An arginine near the end of the target's chain stands on a β-strand beside a leucine and an isoleucine, placing a long, positively charged side chain next to nonpolar ones. The target is Cas6/Cse3/CasE, a type I-E CRISPR-associated protein from Alteromonadales, and the binder is a nanobody of 124 residues. Every structure described here is a computed model, and every effect on binding is predicted from such models rather than measured.

Target sequence: MFLSKVTLLPSANAAKELAALTNNGAYGSHQLLWKLFTADEKREFLFREQQGAFGRPEFYVLSKHKPEQISPMFAIQSKAFAPKLAVGDRLAFKLRVNPTIAVKNGSGKSKRHDVLMHAKYQHKGNKLSAGELKAVMEQAAHQWIANEERLAQWGIQLDSLPDIECYTQHDSKKSKEQRIRFSTVDFQGVLTVKAPELFWQQYRQGFGRAKAMGCGLMLIRRI

Starting nanobody: QVQLVESGGGSVQAGGSLRLSCAASGSIYSINALAWFRQAPGKGREGVAVIDDFTDYADAVKGRFTISQDNAKNTLYLQMNSLKPEDTAMYYCAAGNLRIGSSGRFVPSNYDYWGQGTQVTVSS

Backbone model:
């Protein structure tokens, strides 16, 4: 695996690409980064968008192959990424996720629900203040990330409840006829590795859903 | 605690080169980012170059300056080529424990440890 940092360099073309990214959100970022993997037919990668120094967007990208230097508009730095993980390793982490749960309906079929919107809907009809509504949604997000079965599948334990940096509703255009609407939560915290092989396998696949929309790439650092 | 000691400053003609060094000692395992900052007289400290998992440079020095480190010697370097009079400043080594993916890598207040600085003077 390779971990890369991709930054748009200042130029007239970069300003145009930046404007296009802000118009189509996280899916626009996927379309831009997708072009960097022409040698891989599947073009599988995880990414996380953030604001870089001096206000330019930057991306962390996890992929099997190095991103291709197709244009001088991009500054690309890549390193081999194969962390040596052991049971009990403590990691600082940052993770953007699309928190969903599967809920069986009356027919026995499972349907995925946005955890934050579901929590908000459960309090429909109550006159909650903005602060009270935020607390309800944050509690739902914390319950989702702290779920013991999920953490066991991820091969980790949380040292404490992670901080929620933001909750965001996304609305992106995937095609001429299709729009993507989803919510994300940005977590920051400390975890302990409990099953290194499970953790690394899940790490490469991405944590949770909406990977094409910049979710599921965990940034990690030893502590 | 971390101690940082700069060296390698001096006077040079425009177009010349200098190499700055920063020796780090103490609890260096508690830091995750190293940087060079500079301060011209009457101005604030500005970021020059940063190294953590990746490198980054201020636009004014990109292509001319190179940050590097030697982990075996716990030493940070700044290779400065094609020096200009506007590069005249006191240069500081800084170390910190930045949050993962921080956008504030060029913000002085995000760094906890500082050297005393080394003067670089570029004459025209």
């Amino acid at each position: 695996m390779f971990l890369s940092k991709v930054t748009l360099l200042p130029s007239a073309n970069a300003a145009k690409e930046l404007a296009a990214l802000t118009n189509n959100g996280a899916y626009g970022s996927h379309q831009l980064l997708w072009k960097l993997f022409t040698a891989d037919e599947k073009r599988e990668f995880l990414f996380r968008e953030q604001q870089g120094a001096f206000g330019r967007p930057e991306f962390y990208v996890l992929s099997k192959h190095k991103p291709e230097q197709i244009s001088p508009m991009f500054a690309i730095q890549s390193k081999a990424f194969a962390p040596k993980l052991a049971v009990g390793d403590r990691l600082a982490f940052k993770l953007r996720v699309n928190p969903t749960i599967a809920v069986k309906n009356g027919s026995g079929k499972s349907k995925r629900h946005d955890v934050l919107m579901h929590a908000k809907y459960q309090h429909k009809g109550n006159k909650l203040s903005a602060g009270e509504l935020k607390a309800v949604m944050e509690q739902a997000a914390h319950q989702w990330i702290a779920n013991e079965e999920r953490l066991a599948q991820w091969g980790i334990q949380l040292d404490s409840l992670p901080d929620i940096e933001c909750y965001t509703q996304h609305d992106s255009k995937k095609s001429k006829e299709q729009r993507i609407r989803f919510s994300t939560v940005d977590f920051q915290g400390v975890l302990t590795v409990k099953a290194p092989e499970l953790f690394w396998q899940q790490y490469r696949q991405g944590f949770g859903r909406a990977k094409a929309m910049g979710c599921g790439l965990m940034l990690i650092r030893r502590i | 605690q971390v101690q940082l000691v700069e060296s390698g400053g001096g006077s040079v003609q425009a177009g010349g080169s200098l190499r700055l060094s920063c020796a780090a000692s103490g609890s260096i395992y508690s830091i995750n980012a190293l940087a060079w900052f500079r301060q011209a007289p009457g101005k604030g400290r500005e970021g020059v170059a940063v190294i953590d998992d990746f490198t980054d440079y201020a636009d004014a020095v990109k292509g001319r300056f190179t940050i590097s480190q030697d982990n075996a010697k716990n030493t940070l370097y700044l290779q400065m080529n094609s020096l200009k009079p506007e590069d005249t400043a006191m240069y500081y080594c800084a170390a910190g424990n930045l949050r993962i993916g921080s956008s504030g890598r060029f913000v002085p207040s995000n760094y906890d440890y500082w050297g005393q600085g080394t003067q670089v003077t570029v004459s025209s």

Residues are numbered sequentially along each chain, without an antibody numbering scheme. The arginine is target R221, and the binder meets it with N32 of CDR1 and with L98 and I100 of CDR3. In CDR2, binder F54 lies across the target's strands, T55 hydrogen-bonds to target Q77, and D53, D56 and D59 pair with basic side chains. The target has an F54 of its own, in a loop. The starting design is the first running best, and each mutant is made from the running best and compared with it.

For the Y57G mutant, the predicted strength of binding shrinks sharply. Binder Y57, in CDR2, only grazes target F54, yet with glycine in its place the nanobody cannot be positioned reliably. So slight a contact does not explain the loss. The tyrosine may support the shape of CDR2, which a flexible glycine would do poorly.

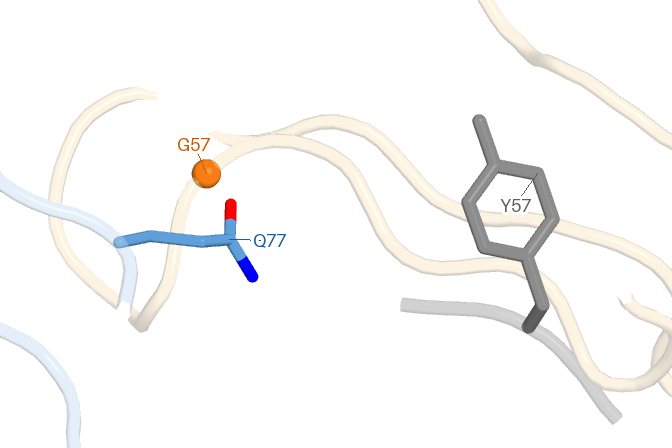
Y57G is laid onto the earlier design's pose near target Q77, with the old side chain in gray, the new residue in orange and the target in blue. The close-ups each come from a single predicted structure, whose polar contacts are dashed; the description keeps to bonds found in a majority of the models.

Mutant I100V+R105W behaves in the models as a binder roughly equivalent to the running best. Both substitutions lie in CDR3. Binder I100 had rested against target A92, F93, L219, I220 and R221, while binder R105 sat near the like charge of target K5. The mutant docks differently, with the valine against target L3 and the tryptophan against target R221. The tie therefore says little about whether valine could fill the isoleucine's original place, and neither substitution is kept.

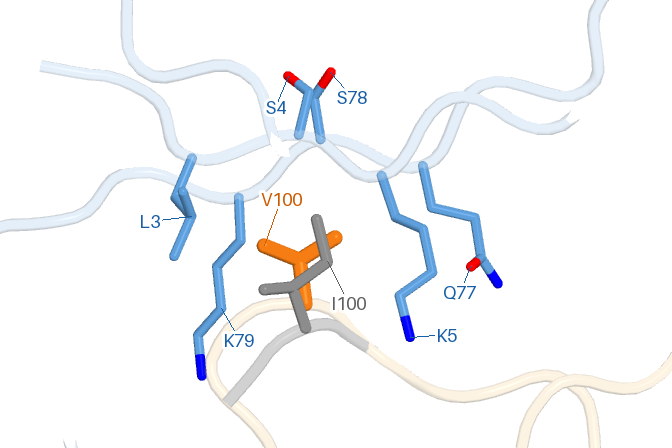
I100V is shown with the old binder laid onto the new pose, near target L3, K5, Q77 and K79.

N32S is predicted to make a better binder. The asparagine in CDR1 simply leans on target R221, whereas serine keeps that contact and adds a hydrogen bond. Its shorter side chain plausibly puts an oxygen where the arginine can donate to it. Elsewhere, binder R105 gains a salt bridge to target E58, which may contribute. This mutant becomes the running best.

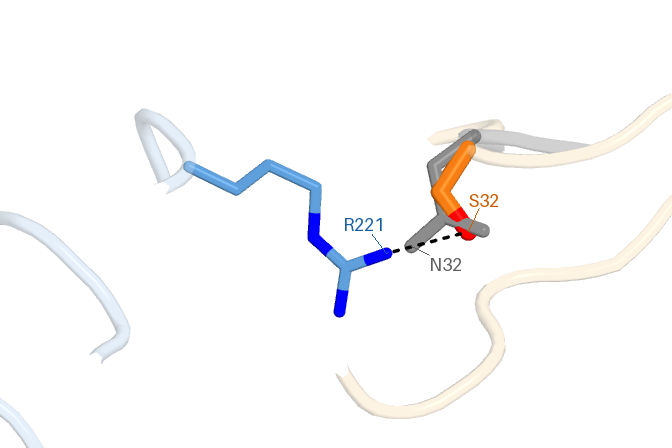
N32S is shown beside target R221.

With F106H, interaction with the target is expected to be disfavoured. At this CDR3 position either ring lies against target A53 and F54, and binder A58 even gains contact with target F54. The contacts offer no clear cause for the decline, and the running best keeps its phenylalanine.

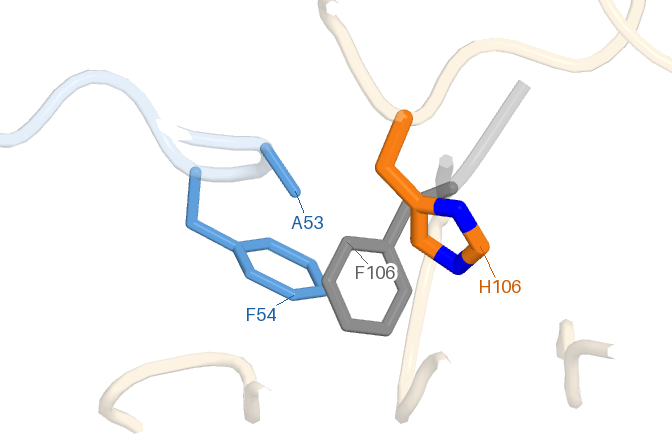
F106H is shown with target A53 and F54.

I100H in the binder is expected to lower affinity greatly. Histidine hydrogen-bonds to target R221 and the backbone of I220, but gives up the isoleucine's contacts with target A92, F93 and K94. The pose shifts, breaking the links from binder S32 to target R221, binder G101 to target Q50 and binder R105 to target E58. New polar bonds seem a poor exchange for an aliphatic side chain that fits this largely nonpolar patch.

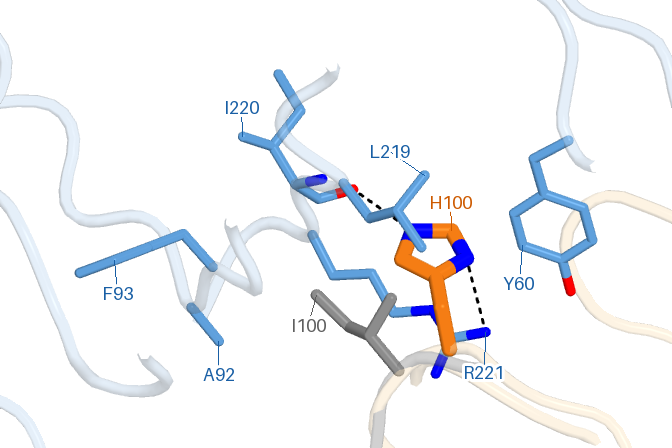
I100H is shown among target A92, F93, L219, I220 and R221.

When it comes to T55K+I100F, modelled binding gets worse. Binder T55 had hydrogen-bonded to target Q77 through both side chain and backbone, and the lysine finds no lasting partner. The nanobody adopts another pose, in which the new phenylalanine covers target L3, S4, K5, Y60, Q77 and K79, the surface formerly under binder F54. That surface appears receptive to aromatic rings, but the loss cannot be assigned to either substitution alone.

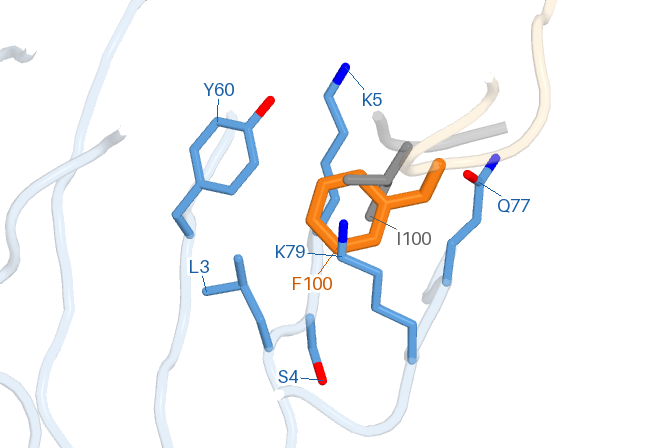
I100F is shown with the old binder laid onto the new pose, near target L3, K5, Y60, Q77 and K79.

For G101D+R105M, the computed strength of binding falls steeply. In CDR3, the aspartate lies against target Q50 and Y60 and forms a salt bridge with target K94, while binder S102 picks up hydrogen bonds. In exchange, the backbone bonds from binder G101 to target Q50 and from binder I100 to target K94 disappear. Methionine makes no stable contact where binder R105 had paired with target E58. Either substitution could be responsible, and the new salt bridge evidently does not compensate.

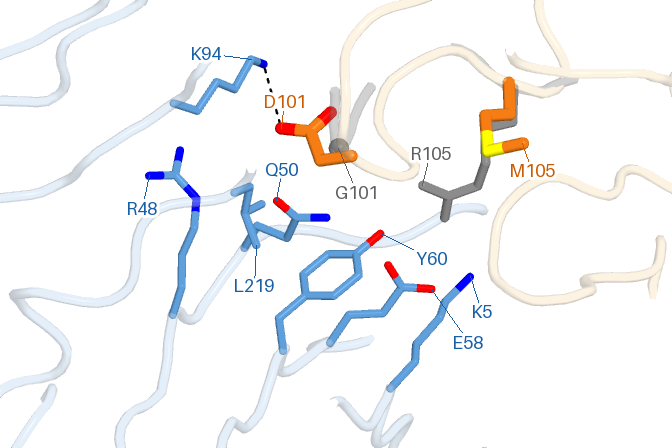
G101D+R105M is shown with target K5, Q50, E58, Y60 and K94.

Mutant A58S+N97L behaves as a severely compromised binder in the prediction. Binder A58 in CDR2 only brushes target F54, as binder N97 in CDR3 does target R221. The mutant yields no trustworthy pose, so there are no new contacts to interpret. An effect on the conformation of either loop is possible.

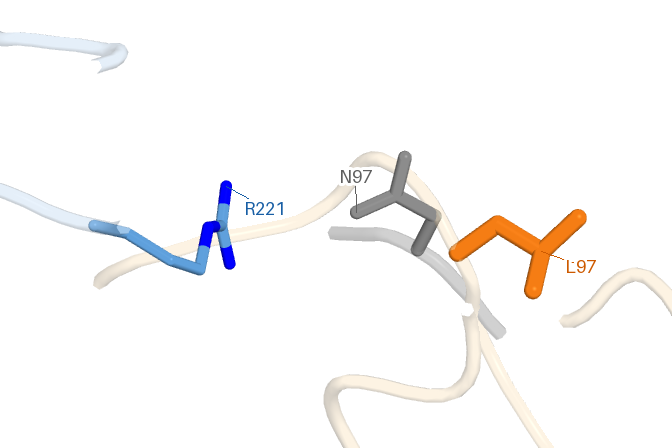
N97L is laid onto the earlier design's pose beside target R221.

R99G+G101N is predicted to make a much worse binder. Glycine removes the contact of binder R99 with target Q188. The asparagine hydrogen-bonds to target Q50, in place of the backbone bond from binder G101, and touches target Y60 and L219, while binder S32 loses its hydrogen bond to target R221. Both mutants that give position 101 a side chain fare badly, which suggests that glycine suits this part of CDR3, although each carries a second substitution.

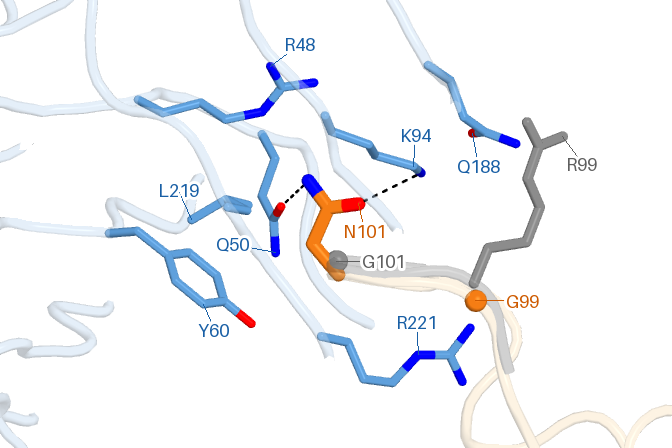
R99G+G101N is shown with target Q50, Y60, Q188, L219 and R221.

With I100D, interaction with the target is expected to be strongly disfavoured. The aspartate leaves the patch that isoleucine covered and makes only glancing contact with target Q50 and K94. In the shifted pose, binder S102 and S103 find new hydrogen bonds, but binder L98 loses its backbone bond to target R221 and binder R105 its salt bridge to target E58. A carboxylate is costly to strip of water, which probably keeps it off the nonpolar patch despite the basic residues nearby.

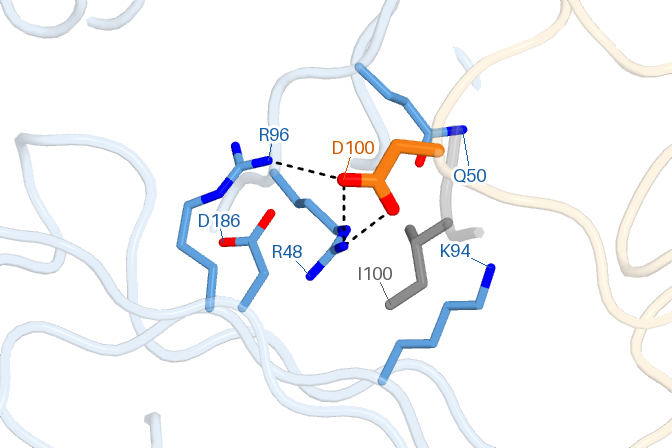
I100D is shown with the old binder laid onto the new pose, near target R48, Q50, K94 and R96.

F106V in the binder is expected to leave affinity about intact. Valine still touches target A53 and F54, and its backbone now hydrogen-bonds to that of A53. The pose shifts so that CDR2 gains contacts, including a hydrogen bond from binder D52 to target Y60, while binder S32 and L98 let go of target R221. Gains and losses appear to cancel, and the substitution is not carried forward.

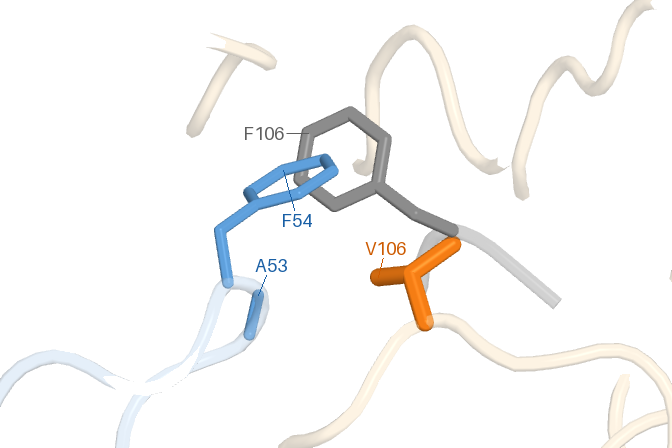
F106V is shown with target A53 and F54.

When it comes to G104R+F106H, modelled binding gets much better. The histidine keeps the phenylalanine's contacts with target A53 and F54 and adds a hydrogen bond to the backbone of the latter. Binder D56 and A58 settle against the same stretch, although binder I100 loses its contact with target A92 and its backbone bond to target K94.

Because F106H alone is unfavourable in the same background, the gain depends on G104R, either by itself or together with the histidine. Yet binder R104 has no lasting contact with the target. Replacing a flexible glycine may restrain CDR3 in a useful shape, though the contacts cannot establish this. Both substitutions join N32S in the running best.

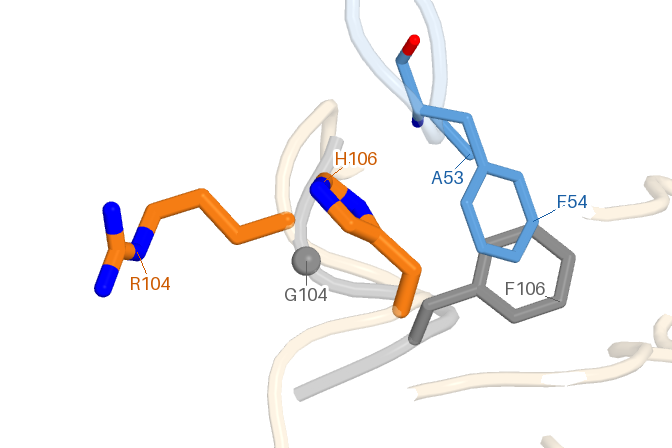
G104R+F106H is shown with target A53 and F54.

For the binder's F54L mutant, the predicted strength of binding drops sharply. The phenylalanine in CDR2 had spread over target L3, S4, K5, Y60, Q77 and K79. With leucine the nanobody docks differently, and the new side chain lands on target F93, K94, L219, I220 and R221, where binder I100 had been. Hydrophobicity alone seems insufficient to hold the original arrangement, which probably benefits from a broad, flat ring.

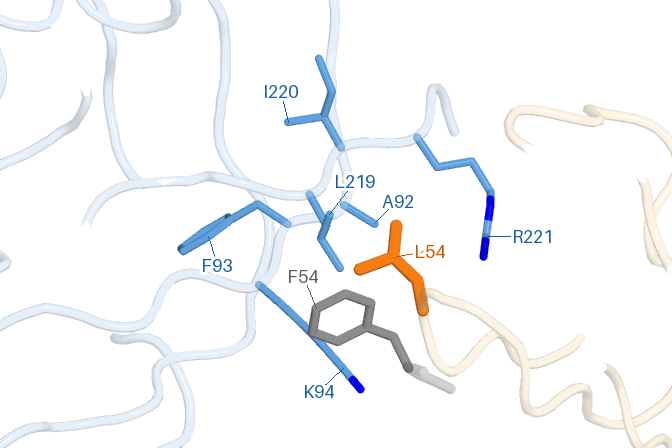
Binder F54L is shown with the old binder laid onto the new pose, near target F93, K94, L219, I220 and R221.

Mutant D56Q behaves in the models as a weaker binder. The aspartate in CDR2 forms a salt bridge with target K5, though it also lies near the like charge of target E58. Glutamine hydrogen-bonds to target K5 and the backbone of target A53, and it stays against target A53 and F54. The charge pair is apparently worth more than the neutral bonds and the relief of repulsion together.

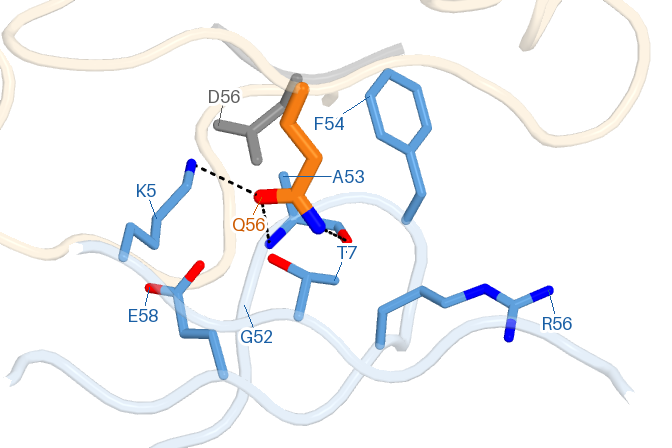
D56Q is shown with target K5, A53, F54, R56 and E58.

T55K, here on its own, is predicted to make a far worse binder. In the running best, the threonine's backbone hydrogen-bonds to target K5 and Q77, and its hydroxyl also bonds to target Q77. Lysine holds no stable contact and the pose changes, as it does in T55K+I100F. A long cationic side chain probably cannot reproduce this close polar fit beside an already basic surface.

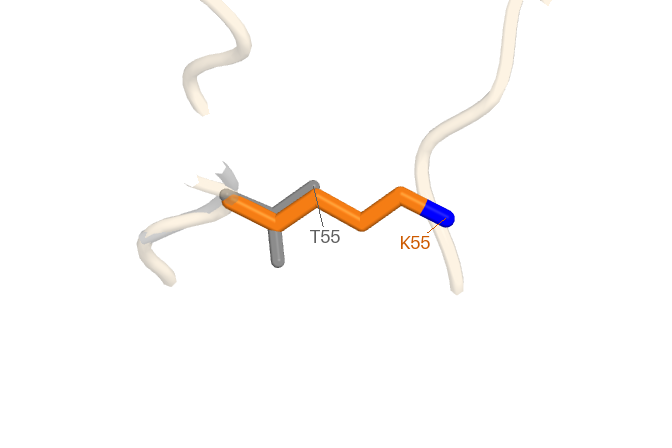
T55K is shown with the old binder laid onto the new pose, with no target residue near enough to be drawn.

I100R in the binder is expected to lower affinity greatly. Arginine reaches target L3 and L219 and hydrogen-bonds to the backbone of target I220, but loses the isoleucine's contacts with target F93, K94 and R221. As the pose shifts, binder R99 loses its salt bridge to target D163 and its hydrogen bond to target Q188. Like histidine and aspartate, arginine seems too polar for this patch, and the disturbance spreads along CDR3.

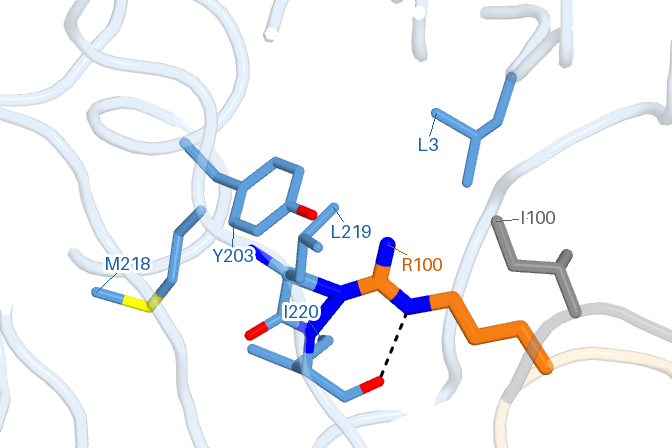
I100R is shown with the old binder laid onto the new pose, near target L3, M218, L219 and I220.

The best design overall is N32S+G104R+F106H. It is predicted to bind far better than the start, and its interface is modelled with confidence.

Final nanobody: QVQLVESGGGSVQAGGSLRLSCAASGSIYSISALAWFRQAPGKGREGVAVIDDFTDYADAVKGRFTISQDNAKNTLYLQMNSLKPEDTAMYYCAAGNLRIGSSRRHVPSNYDYWGQGTQVTVSS

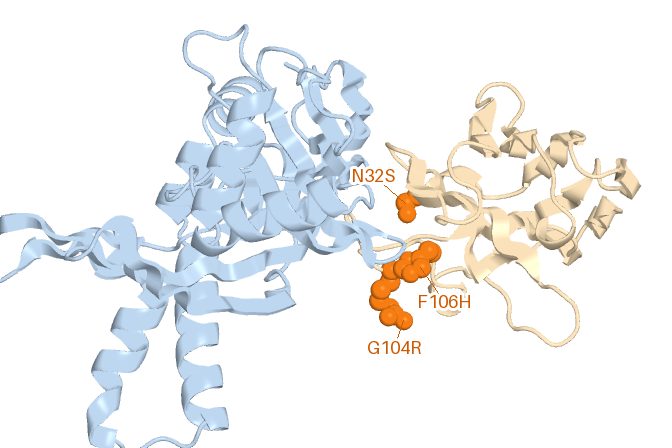
The whole final complex is shown with the target in pale blue, the binder in pale orange and the side chains from N32S, G104R and F106H as orange spheres.

The predictions favour a binder that covers two patches on the target's strands with different kinds of nonpolar side chain. An aromatic ring at binder position 54 suits the surface around target L3, K5 and Y60, and isoleucine at binder position 100 suits the one around target F93, L219 and R221. Short polar residues complete the fit, with binder S32 bonding to target R221 and binder T55 to target Q77. Charges are largely complementary in the final model: binder D53, D56 and D59 face target K79, K5 and R56, binder R99 faces target D163 and E165, and binder R105 faces target E58. Of these charged residues, only D56 is tested alone. In CDR3, histidine at 106 is favoured in company with arginine at 104.

The predictions disfavour polar or charged side chains at binder position 100, leucine at 54, lysine at 55 and loss of the negative charge at 56, even where the replacement brings new hydrogen bonds. They also favour keeping binder Y57 and, less certainly, G101. As positions 57 and 104 suggest, a binder residue with little or no contact with the target can still matter greatly to predicted binding.